Mutating a minibinder against a VapC toxin

A proline sits at the start of a short helix in the target site, its ring offering a small nonpolar surface near isoleucines, threonines and basic side chains. The site belongs to a VapC family toxin from a type II toxin-antitoxin system in Chitinophagaceae.

Target sequence: MVNRYLLDTNIIIARFDESLPEKGKNFLDKIGSELSVITRIELLGWGSLTVETYIRMTDFVNDSIVYLLTESITRKAIDLRQTFKRLKTPDAIIAATAIEHGLALVTRNLDDFKQIPGLTIIKPFDLN

The starting binder was a helical protein of 84 residues: DKKEKVKKIIKELAEKIEKRAKNKEEAAFLLIEALEEIEEEMDDEDDEEVEELIIALQKLLVKLVKNDFSNLRVILRLIRAMAQ

This is the structural model for those sequences.
Amino acid sequence: MVNRYLLDTNIIIARFDESLPEKGKNFLDKIGSELSVITRIELLGWGSLTVETYIRMTDFVNDSIVYLLTESITRKAIDLRQTFKRLKTPDAIIAATAIEHGLALVTRNLDDFKQIPGLTIIKPFDLN
Amino acid sequence: DKKEKVKKIIKELAEKIEKRAKNKEEAAFLLIEALEEIEEEMDDEDDEEVEELIIALQKLLVKLVKNDFSNLRVILRLIRAMAQ
Repeated sequence: MVNRYLLDTNIIIARFDESLPEKGKNFLDKIGSELSVITRIELLGWGSLTVETYIRMTDFVNDSIVYLLTESITRKAIDLRQTFKRLKTPDAIIAATAIEHGLALVTRNLDDFKQIPGLTIIKPFDLN
Repeated sequence: DKKEKVKKIIKELAEKIEKRAKNKEEAAFLLIEALEEIEEEMDDEDDEEVEELIIALQKLLVKLVKNDFSNLRVILRLIRAMAQ
């Protein structure tokens, strides 16, 4: 059973704006935060956030494990993209990161990832 | 023309990396952003020439991630050649 979780951007945003159902919020409150470097960039942007939002997201990222882009992850992402041609490169990198580190991907968007072998997906919006 | 749009994206990518990237991480993110933009231009259509460009850019991403930033000029030359 997988007990470590990789969070994508949309789930983190949904937690911060409190749009998750109660069980989804409770799930996220109980787990540690592990991120792809893609998620870090998407949360923090290239420097366009307000000061208040930037501080909140920076604190969250600083409390998280962040997985950098490595040659191994990059090659796996390319293989995934070539196998699943509708999978865009940033999503392929997120999936490759989860698989490489043995993490379950926590995402709002099951349909983009559900066909990828070796990837466990949790959709907090659908938890009971 | 889809191929012309893709070559414009690739040409702009080379300029963005040269002007803005301070390290290999920033260069890699610009390359990833360009890949996503090109992949969106493909939408539902298969185009062997565009797919070959995507694969070539993906191979350059591996080279960028694997090597240090000092090889950037070679990578930029290769990106620019792809836009021709």

All structures and outcomes here were computed, so they are plausible predictions that no experiment has checked. Each mutant was made from the running best, initially the starting binder, and compared with it.

With I54E, predicted affinity fell sharply. Ile54, in the binder's third helix, had only grazed the target's Arg81. A glutamate might have paired with that arginine, but the model could not place the mutant reliably. The isoleucine may have mattered more to the binder's own packing.

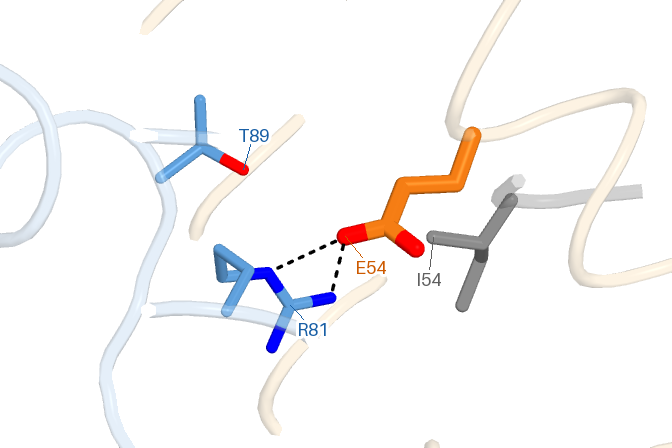
I54E near the target's Arg81 and Thr89, with the old side chain gray, the new one orange and target residues blue. Only one of the repeated predictions is pictured each time, with dashes for its possible hydrogen bonds; a bond that most other predictions lack is treated as absent in the text.

E39W was far less likely to bind, by the model. Glu39, in the binder's second helix, had packed against the target's Arg81, Lys88 and Thr89, forming a salt bridge to Arg81 and hydrogen bonds to the side chain and backbone of Thr89. No convincing complex emerged, probably because tryptophan cannot supply a carboxylate's charge or accept those bonds.

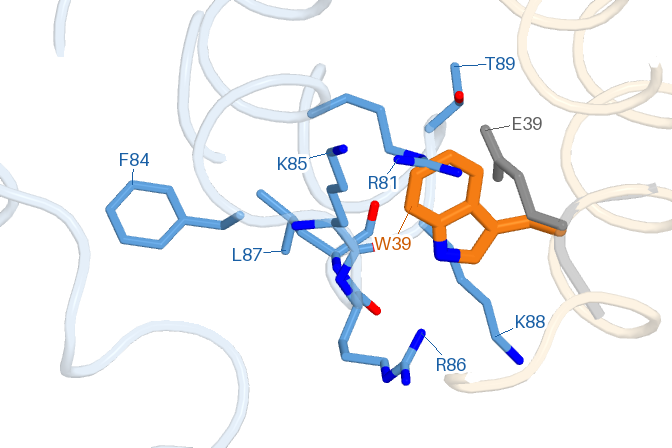
E39W overlaid on the earlier pose, with the target's Arg81, Lys88 and Thr89.

The predicted effect of E36D was strongly negative. The binder's Glu36 had rested on the target's Pro90, and the mutant had no dependable placement. Aspartate keeps the charge, so its shorter reach or weaker helix preference may have been responsible.

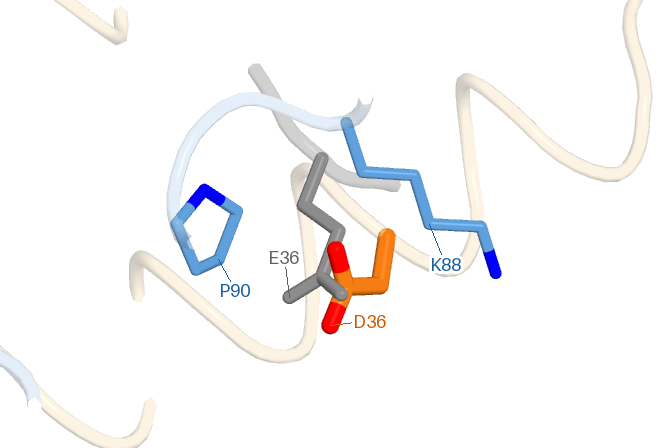
E36D beside the target's Lys88 and Pro90.

F29W was predicted to bind much more weakly. Phe29, in the second helix, had lain against the target's Val37, Ile41 and Trp46, a hydrophobic patch suited to an aromatic ring. The mutant's position was uncertain, perhaps because the larger indole did not fit.

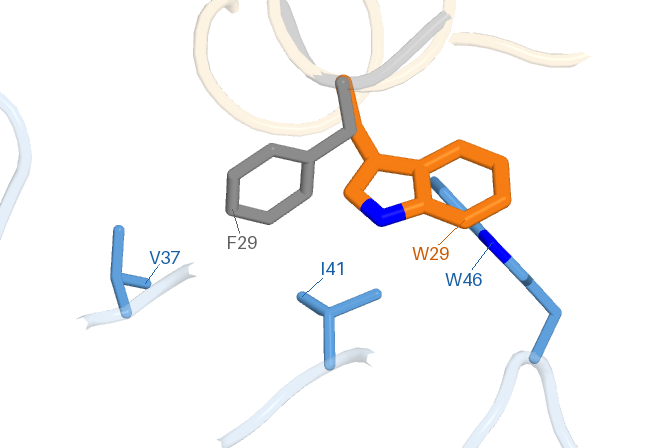
F29W overlaid on the earlier pose, with the target's Val37, Ile41 and Trp46.

K66R brought a steep fall in predicted affinity. Lys66, in a binder loop, had touched the target's Glu71 while sitting near the like-charged Arg75. Arginine gave no trustworthy complex. It keeps the positive charge, so the old contacts offer little explanation.

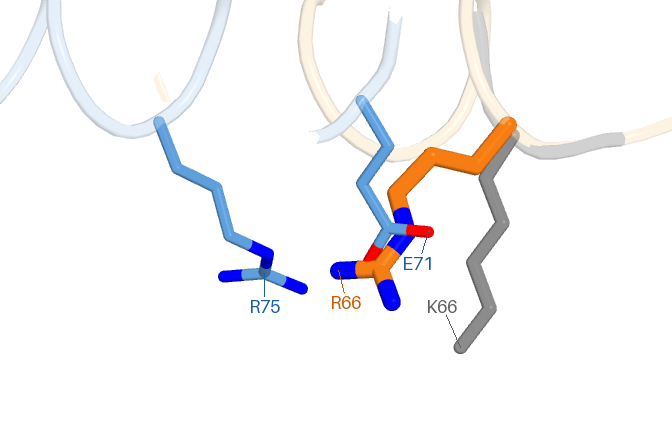
K66R overlaid on the earlier pose, with the target's Glu71 and Arg75.

For E51K, the model made binding far less likely. Glu51, in the third helix, had only brushed the target's Arg81. The mutant found no credible pose, plausibly because it brought positive charge toward a basic surface.

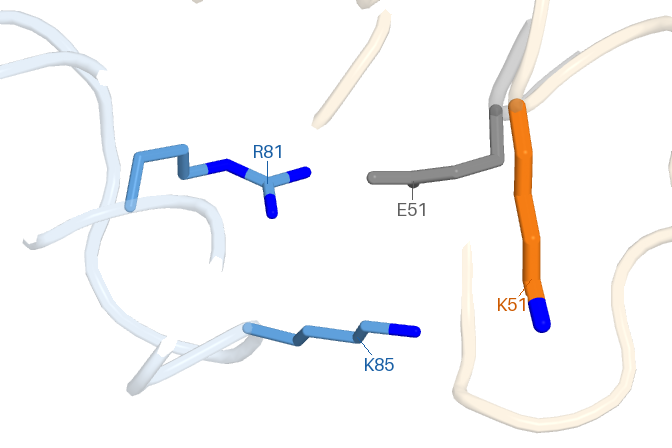
E51K overlaid on the earlier pose, with the target's Arg81 and Lys85.

D44A had a large negative predicted effect. Asp44, in a binder loop, had been in marginal contact with the target's Arg86, and the alanine version could not be positioned with confidence. Losing an acid may have weakened electrostatic attraction or unsettled the loop.

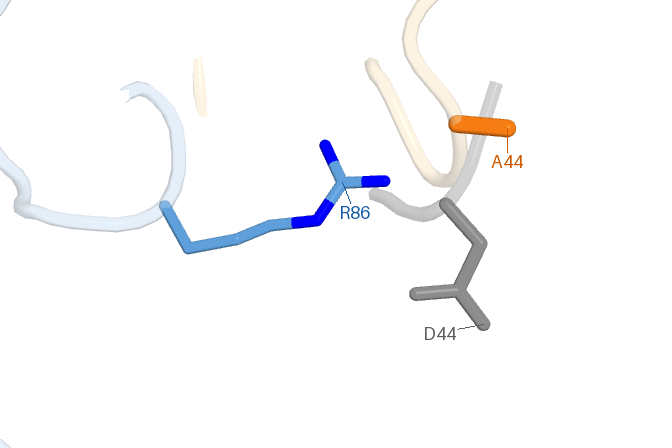
D44A overlaid on the earlier pose, with the target's Arg86.

E25L left predicted affinity about the same. Glu25, in the second helix, had formed a salt bridge with the target's Arg40, whereas leucine packed on the target's Ile41 and Leu44 in a shifted pose. The binder's Ala28 gained the target's Ile41, and its Phe29 gained Glu42 and Gly45. Meanwhile the binder's Ile32, Glu39 and Gln58 lost packing on the target's Ile93, Arg81 and Ile78, respectively. Gains and losses apparently cancelled, and the mutation was not kept.

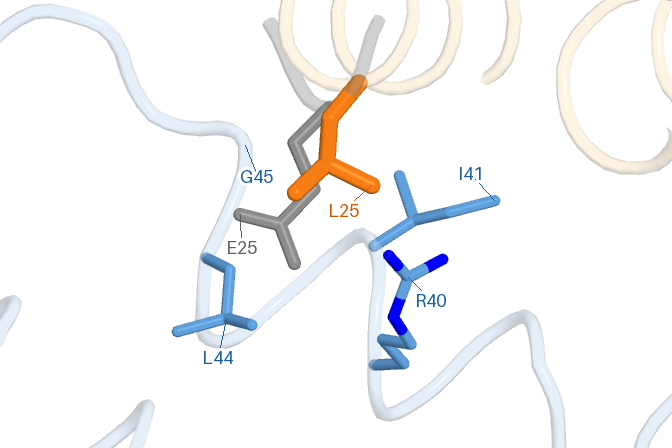
E25L with the old binder overlaid on the new pose, near the target's Arg40, Ile41 and Leu44.

With L61I, binding was predicted to be much weaker. Leu61, in the third helix, had packed on the target's Thr74, and the mutant lacked a reliable pose. Isoleucine is the same size but branches closer to the backbone, which may have spoiled the fit.

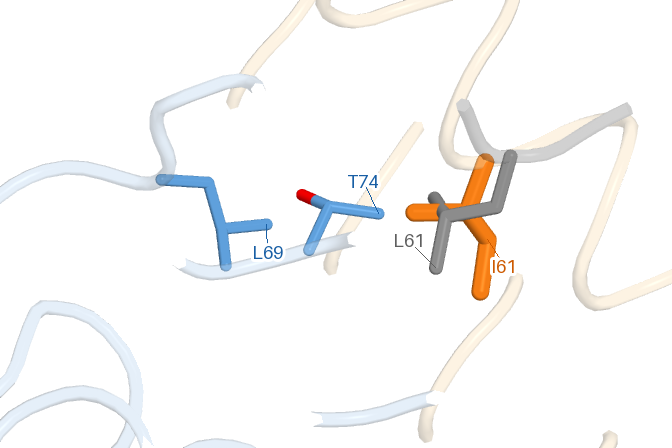
L61I beside the target's Leu69 and Thr74.

Predicted affinity dropped heavily with E40W. The binder's Glu40 had made only glancing contact with the target's Lys88. The model settled on no clear arrangement for the mutant, possibly because a bulky neutral ring had replaced an acid facing a basic loop.

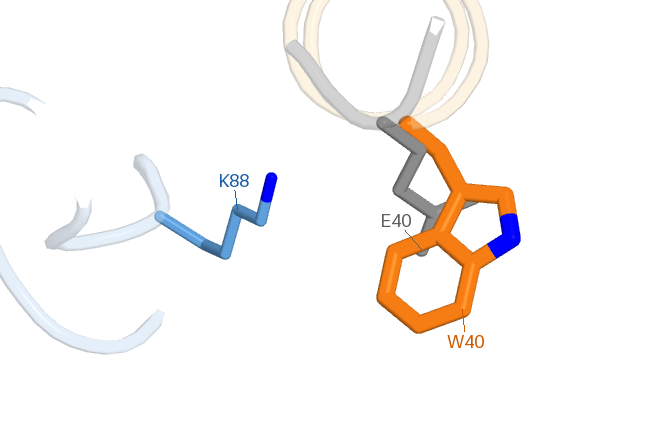
E40W beside the target's Lys88.

I32V was predicted to bind more tightly. Ile32, in the second helix, had packed against the target's Ile38, Pro90 and Ile93. Valine retained these partners and added the target's Thr89. Being one carbon smaller, it may have let the helix settle more snugly while staying hydrophobic. This mutant became the running best.

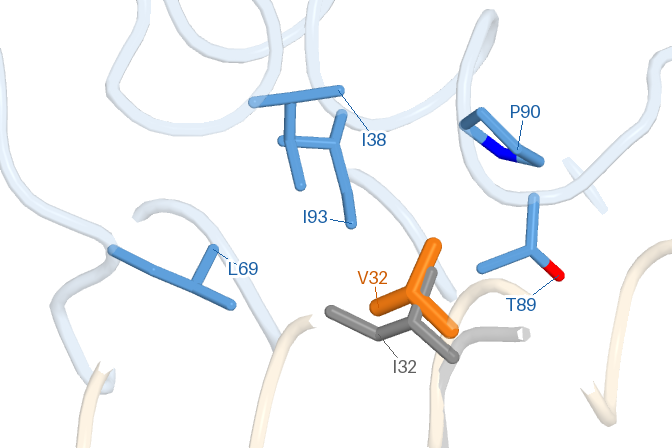
I32V among the target's Ile38, Thr89, Pro90 and Ile93.

E25L, now made alongside Val32, was far less likely to bind, by the model. It again removed the salt bridge to the target's Arg40, but this time no credible pose appeared. Perhaps the shift that had accommodated leucine before was less available with valine. A neutral result in one background did not transfer to another.

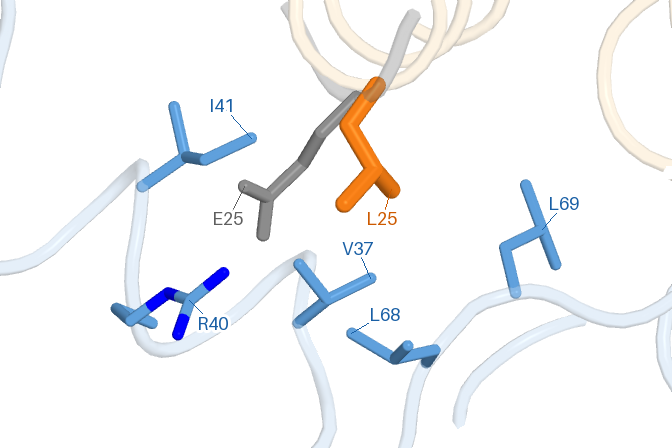
E25L overlaid on the earlier pose, with the target's Val37, Arg40 and Ile41.

The predicted effect of E39S was strongly negative. Serine is too short and uncharged to reproduce the glutamate's links to the target's Arg81 and Thr89, and the complex was left uncertain. With large and small replacements both faring badly, the carboxylate and its reach were probably what counted.

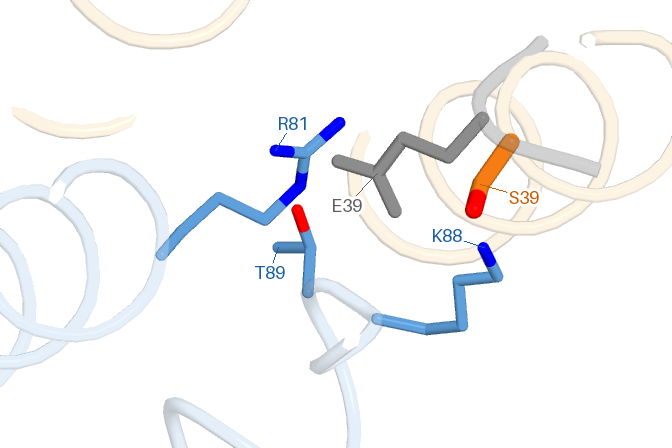
E39S overlaid on the earlier pose, with the target's Arg81, Lys88 and Thr89.

E36F lowered predicted affinity greatly. Phenylalanine still packed on the target's Pro90, and the binder's Glu39 even gained a backbone hydrogen bond with the target's Lys88. These contacts do not explain the fall, though together with E36D it suggests that both the length and charge of glutamate mattered.

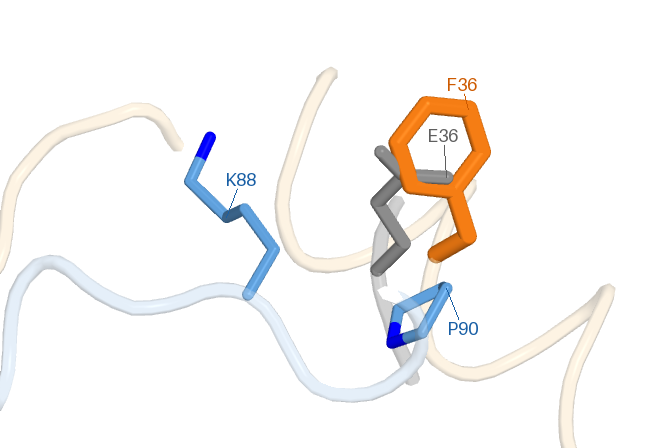
E36F beside the target's Lys88 and Pro90.

L30H made little difference to predicted binding. Leu30, in the second helix, had packed on the target's Trp46, which histidine scarcely reached. A salt bridge between the binder's Asp44 and the target's Arg86 also disappeared. Neither contact seemed essential here, and the running best stayed unchanged.

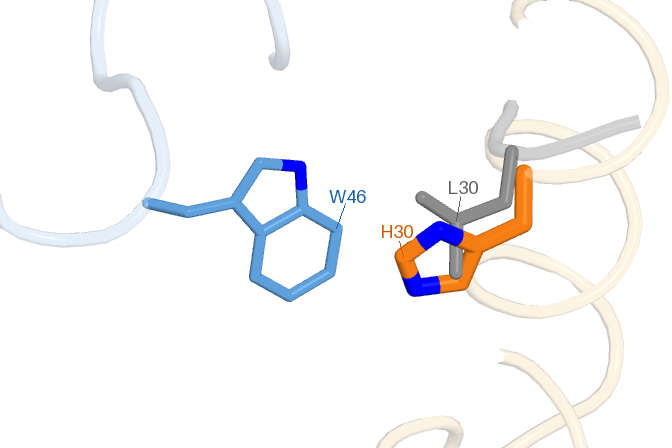
L30H beside the target's Trp46.

V62Y was predicted to bind far more weakly. Val62, in the third helix, had nestled against the target's Arg75. The mutant could not be placed convincingly, perhaps because tyrosine was too bulky to fit between the helices.

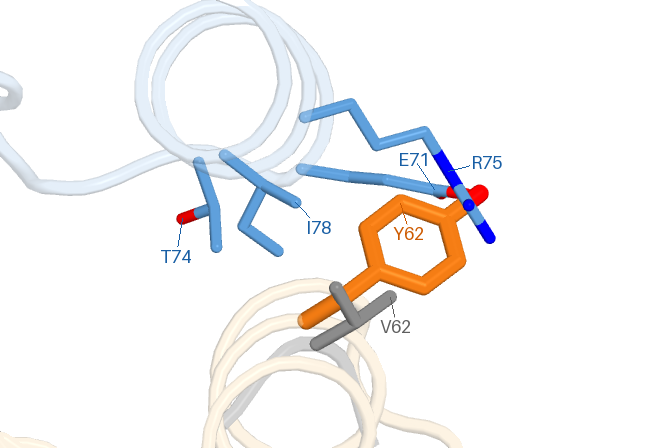
V62Y overlaid on the earlier pose, with the target's Glu71, Thr74, Arg75 and Ile78.

With E33F, predicted affinity rose. Glu33, in the second helix, had made no consistent target contact. Phenylalanine packed on the target's Ile41, Glu42 and Pro90, while the binder's Phe29 picked up contact with the target's Val37. The ring probably covered unused nonpolar surface, and removing an acid near Glu42 may also have helped. The mutation joined the running best.

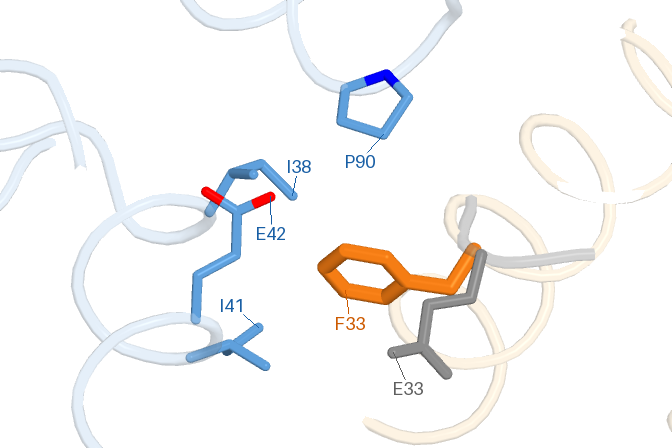
E33F among the target's Ile38, Ile41, Glu42 and Pro90.

Q58L was less likely to bind, by the model. Leucine packed on the target's Ile78, as Gln58 had done from the third helix. The binder's Glu51 gained a salt bridge to the target's Arg81, but its Val65 lost contact with the target's Glu71 and Thr74. That loss further along the helix may have outweighed the gain, and glutamine was retained.

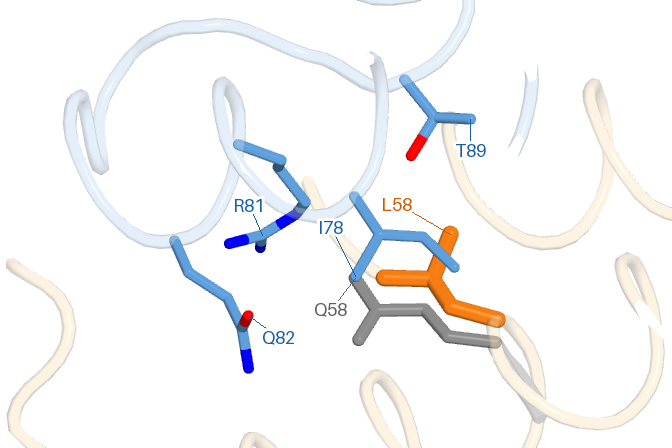
Q58L among the target's Ile78, Arg81, Gln82 and Thr89.

The best design overall was I32V+E33F, predicted to bind much more tightly than the starting binder and with a confidently modelled interface.

Final sequence: DKKEKVKKIIKELAEKIEKRAKNKEEAAFLLVFALEEIEEEMDDEDDEEVEELIIALQKLLVKLVKNDFSNLRVILRLIRAMAQ

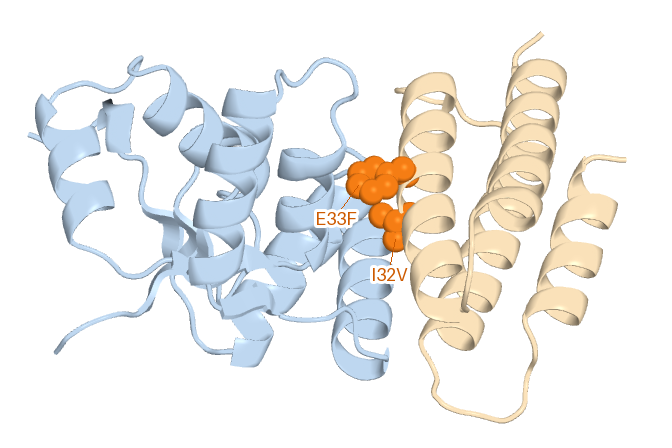
The final complex, with the target pale blue, the binder pale orange and the side chains changed from the start as orange spheres.

For this target, the predictions favor a binder whose second helix covers the nonpolar surface. Phe29 lay on the target's Val37 and Ile41, a compact Val32 on its Pro90 and Ile93, and an aromatic Phe33 across its Ile41, Glu42 and Pro90. They also favor glutamate at binder position 36, against the target's Pro90, and at 39, bonded to its Arg81 and Thr89. Acids suited the basic rim, where the binder's Asp43 and Glu51 finally paired with the target's Lys88 and Lys85, and keeping the binder's Glu25, Glu40 and Asp44 was the safer course.

Along the third helix and the following loop, the predictions favor keeping the binder's Ile54, Gln58, Leu61, Val62 and Lys66, with Val65 against the target's Leu69 to Thr74 stretch. They argue against bulkier rings at binder positions 29, 36, 39, 40 and 62, against positive charge at 51, and against assuming that a conservative swap such as E36D, L61I or K66R is harmless.